An antibody Fv against an archaeal AAA+ lid domain

Our target was an AAA ATPase AAA+ lid domain-containing protein from a Candidatus Lokiarchaeota archaeon, possibly just one domain of it. The site combined two helical stretches with neighbouring loops, mixing charged and hydrophobic side chains.

The target sequence: MIDFPIPEEEARKSIFKIHTRTLNIEGELNIKKLVELTEGATGADIKAICTEAGMFAIRKEARRIVKDDFIEAVNKVMNKMKDKALQSRMYT

The starting Fv: VH: EVQLVESGGGLVQPGGSLRLSCAASGFTFSKFAMNWVRQAPGKGLEWVSYISSYSDRTYYADSVKGRFTISRDNAKNSLYLQMNSLRAEDTAVYYCARLIDPLITNSNEDHWGQGTLVTVSS VL: DIQLTQSPSSLSASVGDRVTITCQASQDIGRFINWYQQKPGKAPKLLIYDASKLQTGVPSRFSGSGSGTDFTFTISSLQPEDIATYYCQQDFLFKSITFGGGTKVEIK

Binder residues are marked HC for heavy chain or LC for light chain, numbered sequentially along each; unmarked residues are the target's. All structures and binding effects here came from computation rather than measurement.

Initially, HC CDR-H2 met the loops around E26 and R64, HC CDR-H3 reached L34 and I71, and LC CDR-L3 lay along K67 to E72. A script chose the changes, building each candidate on the best design so far, the template.

As a result of HC S53Q, HC Y59I and LC F32Y, predicted affinity fell sharply. HC S53 had hydrogen-bonded to E26, HC Y59 had grazed V66 and D68, and LC F32 had rested against K33, L37, K67 and I71. No reliable pose emerged, so we could not apportion blame.

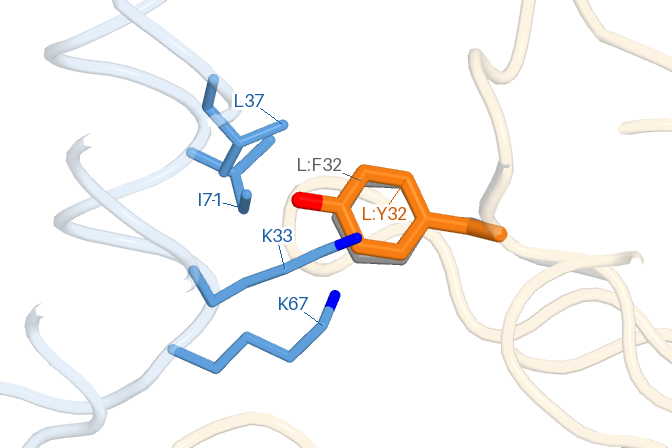
LC F32Y overlaid on the earlier pose near K33, L37, K67 and I71, with the old side chain gray, the new orange and the target blue. In every panel, a dashed line is a polar contact in that particular model; the text follows the consensus of the predictions, so the two can differ.

Carrying HC S52N and LC D50M, the binder formed a weaker predicted interaction than the template. HC N52 gained a hydrogen bond to E26, but LC M50 gave up the aspartate's salt bridge to K33. That charge pair may have been worth more, despite nearby E36.

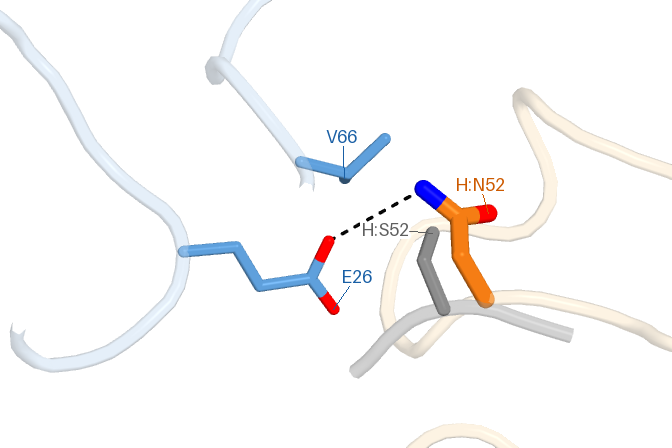
HC S52N beside E26 and V66.

For the HC S53R variant, modelled binding strength grew, giving us a new template. Arginine lost serine's side-chain hydrogen bond to E26 but kept the backbone bond and packing, while HC Y59 settled against D68. A positive charge near a glutamate plausibly helped, although no salt bridge appeared in this model.

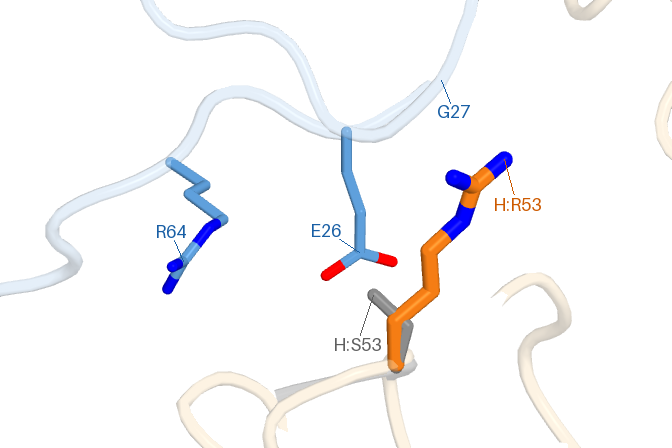
HC S53R with E26, G27 and R64.

For HC R57K with LC K95Y, the prediction was a large loss of affinity. HC R57 had bridged to D69 and bonded to the R64 backbone, while LC K95 had paired with E72. Lysine offers fewer hydrogen-bond donors than arginine, and tyrosine has no charge, but without a dependable pose these remained suspicions.

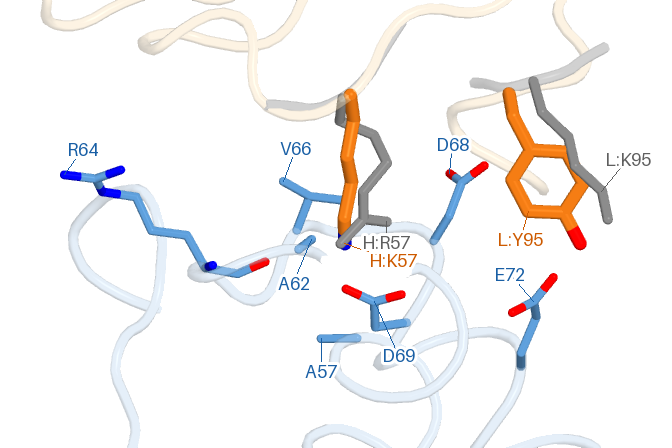
HC R57K and LC K95Y overlaid on the earlier pose near R64, D69 and E72.

With HC D56G and HC Y59L, predicted affinity dropped steeply. The complex could not be placed with confidence. Glycine necessarily removed the aspartate's salt bridge to R64, and leucine replaced the ring lying against D68; either could have mattered.

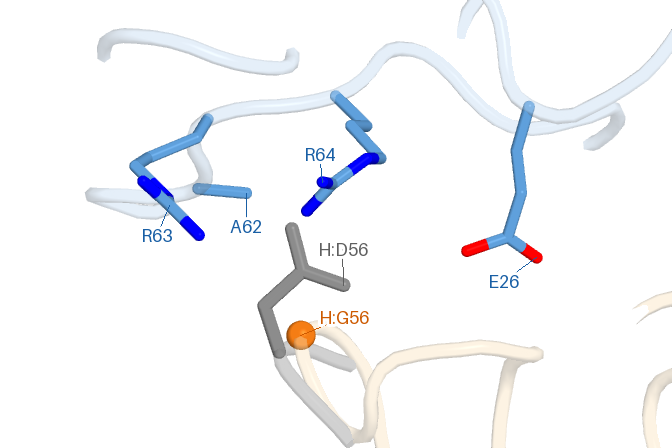
HC D56G overlaid on the earlier pose near E26, R63 and R64.

Bearing HC L103I and LC F32Y, the binder was expected to bind more weakly than the template. Isoleucine kept the backbone bond with N30 but lost L34, perhaps because it branches closer to the main chain. LC Y32 retained only L37 from phenylalanine's former packing partners.

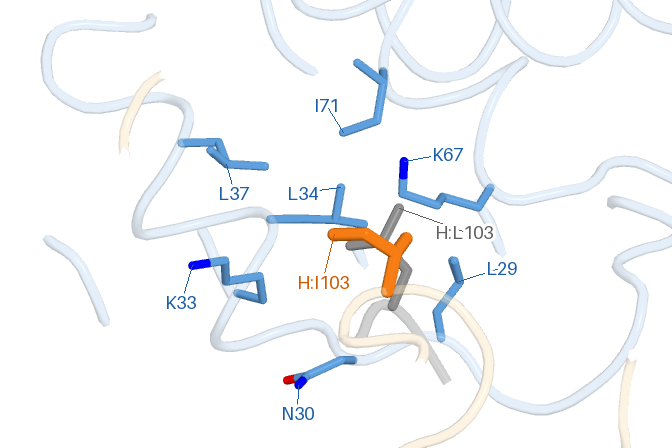
HC L103I among N30, K33, L34, K67 and I71.

In the variant with HC S52T and LC F92L, computed binding strength shrank. Threonine sat more closely against E26 and leucine still touched I71. However, the backbone bond from LC position 92 to K67 disappeared, as did HC Y59's contact with D68, suggesting a less favorable seating.

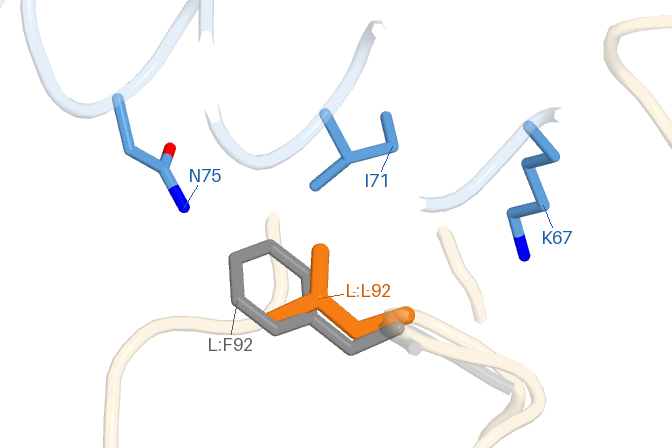
LC F92L near K67, I71 and N75.

HC Y54W, HC Y59F and LC F32I brought a heavy predicted loss of affinity. The original rings had covered R64, D68 and the patch around L37 and I71, respectively. All the replacements were hydrophobic, so shape or lost hydroxyls may have mattered, but the pose was too uncertain to tell.

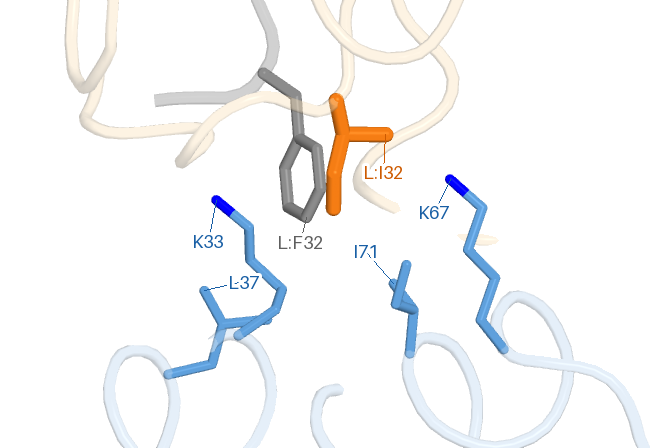
LC F32I with K33, L37, K67 and I71.

As a result of HC I104T and LC F92Y, predicted affinity increased, and both changes entered the template. Where isoleucine had leaned on G27, HC T104 bonded backbone to backbone with E28 and touched K67. LC Y92 kept I71 and added a hydrogen bond to N75, as its new hydroxyl would allow. HC R53 also now formed a salt bridge with E26. Neither change was tested alone.

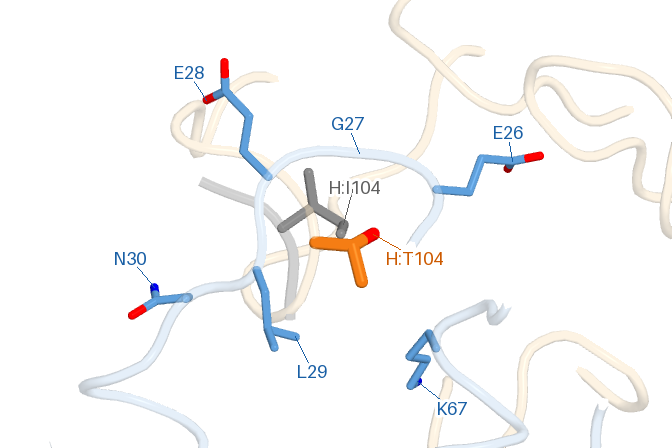
HC I104T near G27, E28 and K67.

Carrying HC T105S, LC D91E and LC F94S, the binder made a stronger modelled interaction and became the template. Glutamate, one carbon longer than aspartate, added a salt bridge to K67, a plausible source of the gain. LC S94 gave up packing against that lysine but kept its backbone bond to D68. HC position 105 only brushed E28, before and after.

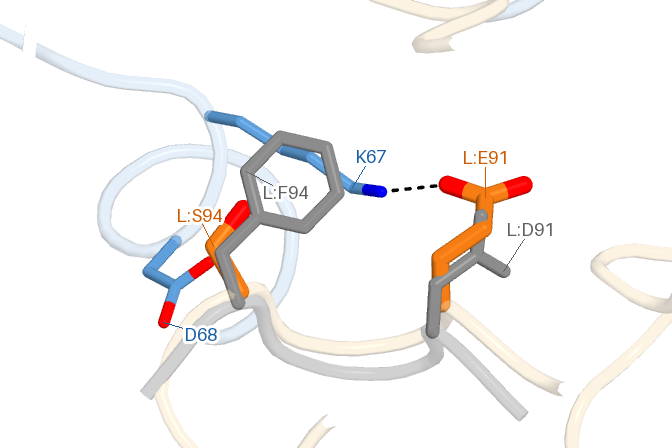
LC F94S and LC D91E beside K67 and D68.

For the variant with HC P102T, LC L93F and LC S94N, predicted binding strength grew, and we carried all three forward. Threonine added packing and a hydrogen bond to K33, the latter beyond proline's side chain. The larger LC F93 extended from D68 and I71 to E72, while LC N94 preserved the backbone bond to D68. Elsewhere, HC D101 gained a salt bridge to K67 and LC K95 lost its bridge to E72.

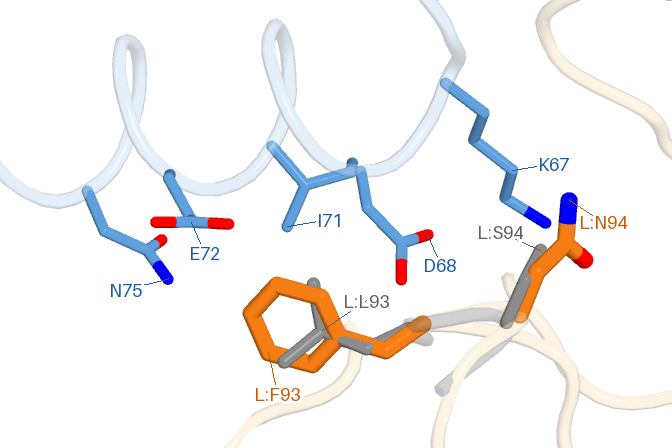
LC L93F and LC S94N along D68, I71 and E72.

For LC F93Y, the prediction was essentially no change in affinity, so the template stayed. Tyrosine kept the ring's packing and added a hydrogen bond to N75, and LC K95 regained E72. Those extra contacts did not explain the flat result, though exposed polar groups often gain little by trading water for protein.

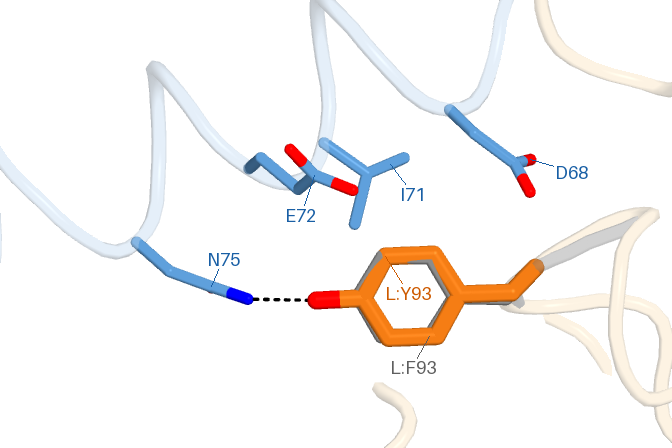
LC F93Y with D68, I71, E72 and N75.

With HC S52R and LC Y92G, computed affinity decreased greatly. No trustworthy pose was found. Glycine removed the side chain that had met I71 and N75, while arginine may have been too bulky where serine had just skimmed E26.

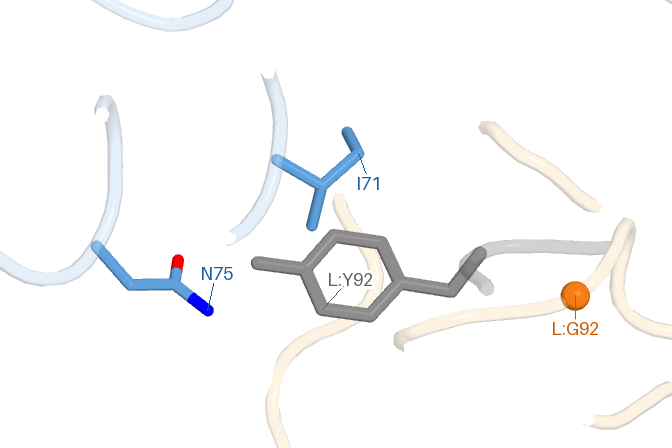
LC Y92G overlaid on the earlier pose near I71 and N75.

Bearing HC S105F and LC Y92N, the binder formed a far weaker predicted interaction than the template. HC F105 gained a backbone bond with E28, but LC N92 touched K67 instead of I71 and N75. Its neighbour LC F93 lost D68 and E72, suggesting that the light-chain loop had become less well seated.

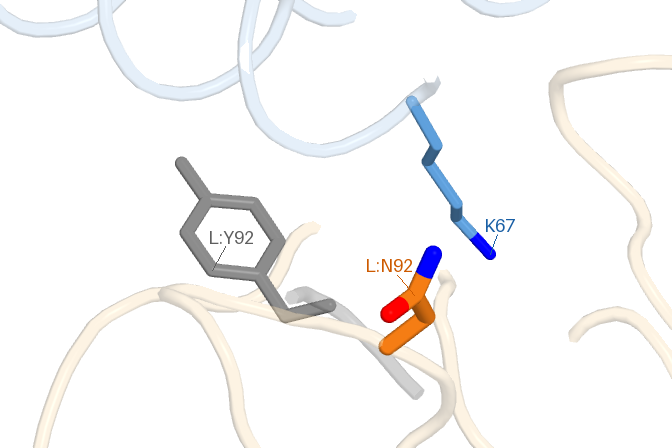
LC Y92N near K67, with the old binder overlaid on the new pose.

For the variant with HC D56Y, HC R57K and LC Y92W, modelled binding strength shrank drastically. The changes disturbed residues that had paired with R64, D69 and N75. With no credible pose, we could not separate lost charge pairing from possible crowding by larger rings.

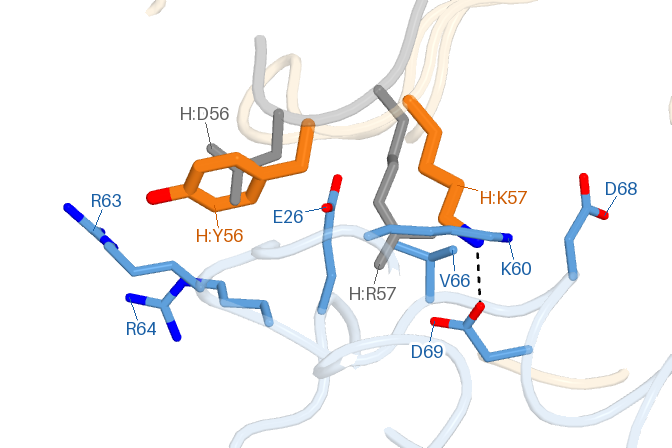
HC R57K and HC D56Y near E26, R64 and D69.

HC D56Y, HC T102W and HC L103M gave a large predicted loss of affinity. Tyrosine packed against E26, R63 and R64 but traded the R64 salt bridge for a hydrogen bond. Tryptophan reached L37 and I71 but lost the hydrogen bond to K33, while methionine let go of K33 and I71. HC T104 also lost E28 and K67, so added bulk may have displaced the loop.

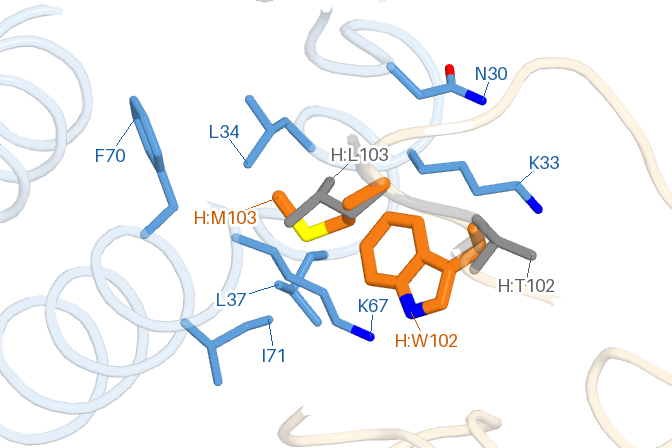
HC L103M and HC T102W among K33, L34, L37 and I71.

With LC Y92L and LC K95R, predicted affinity held about level, and the template remained. Leucine kept I71 but lost N75, while arginine added salt bridges to D68 and E72, though it approached the like-charged K60. Gains and losses may have cancelled.

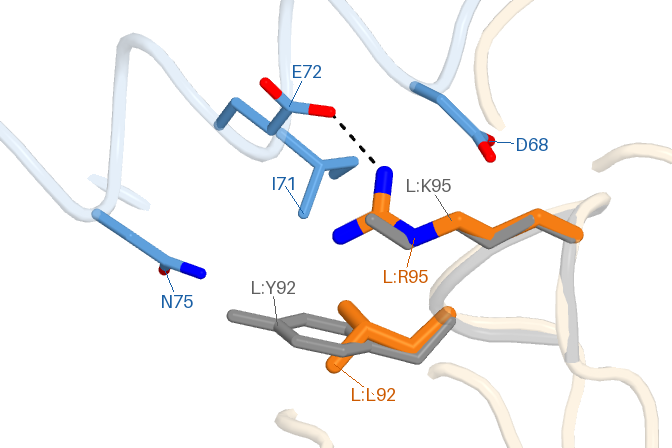
LC K95R and LC Y92L with D68, I71, E72 and N75.

Carrying LC E91T and LC Y92L, the binder formed a weaker computed interaction than the template. Leucine again lost N75. Threonine kept the backbone bond to K67 but not the salt bridge, and HC D101 lost its bridge too. This suggested that charge pairing at K67 mattered, although leucine's share remained unknown.

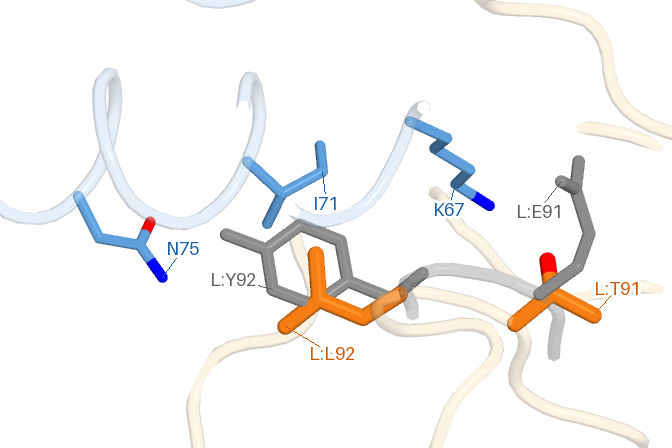
LC Y92L and LC E91T near K67, I71 and N75.

The best design overall carried HC S53R, P102T, I104T and T105S, with LC D91E, F92Y, L93F and F94N. It had a confidently modelled interface and was predicted to bind far better than the starting Fv.

Its sequence: VH: EVQLVESGGGLVQPGGSLRLSCAASGFTFSKFAMNWVRQAPGKGLEWVSYISRYSDRTYYADSVKGRFTISRDNAKNSLYLQMNSLRAEDTAVYYCARLIDTLTSNSNEDHWGQGTLVTVSS VL: DIQLTQSPSSLSASVGDRVTITCQASQDIGRFINWYQQKPGKAPKLLIYDASKLQTGVPSRFSGSGSGTDFTFTISSLQPEDIATYYCQQEYFNKSITFGGGTKVEIK

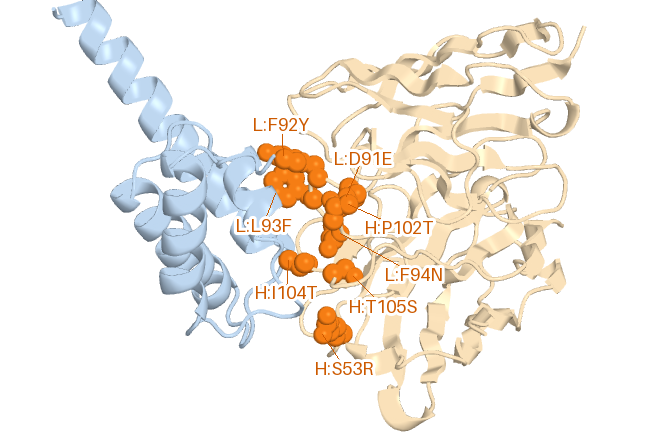
The whole final complex, with the target pale blue, the binder pale orange and side chains differing from the start as orange spheres.

So what did this target want? The predictions favored a fitted hydrophobic centre, with HC L103 against L34 and I71, LC F32 against L37 and I71, and rings at LC 92 and 93 along the helix bearing I71. Around it they favored complementary charges: LC E91 and HC D101 at K67, LC D50 at K33, HC D56 at R64, HC R57 at D69, and HC R53 near E26, the only improvement isolated by a single change. Small polar threonines suited HC 102 and 104, in a loop held by backbone bonds to N30 and E28.

The predictions argued against removing those charge pairs, reshaping HC L103 or LC F32, enlarging HC S52, crowding CDR-H3 with aromatics, or cutting LC 92 down to glycine or asparagine. Those warnings all came from combined changes, so they applied less surely to any single residue.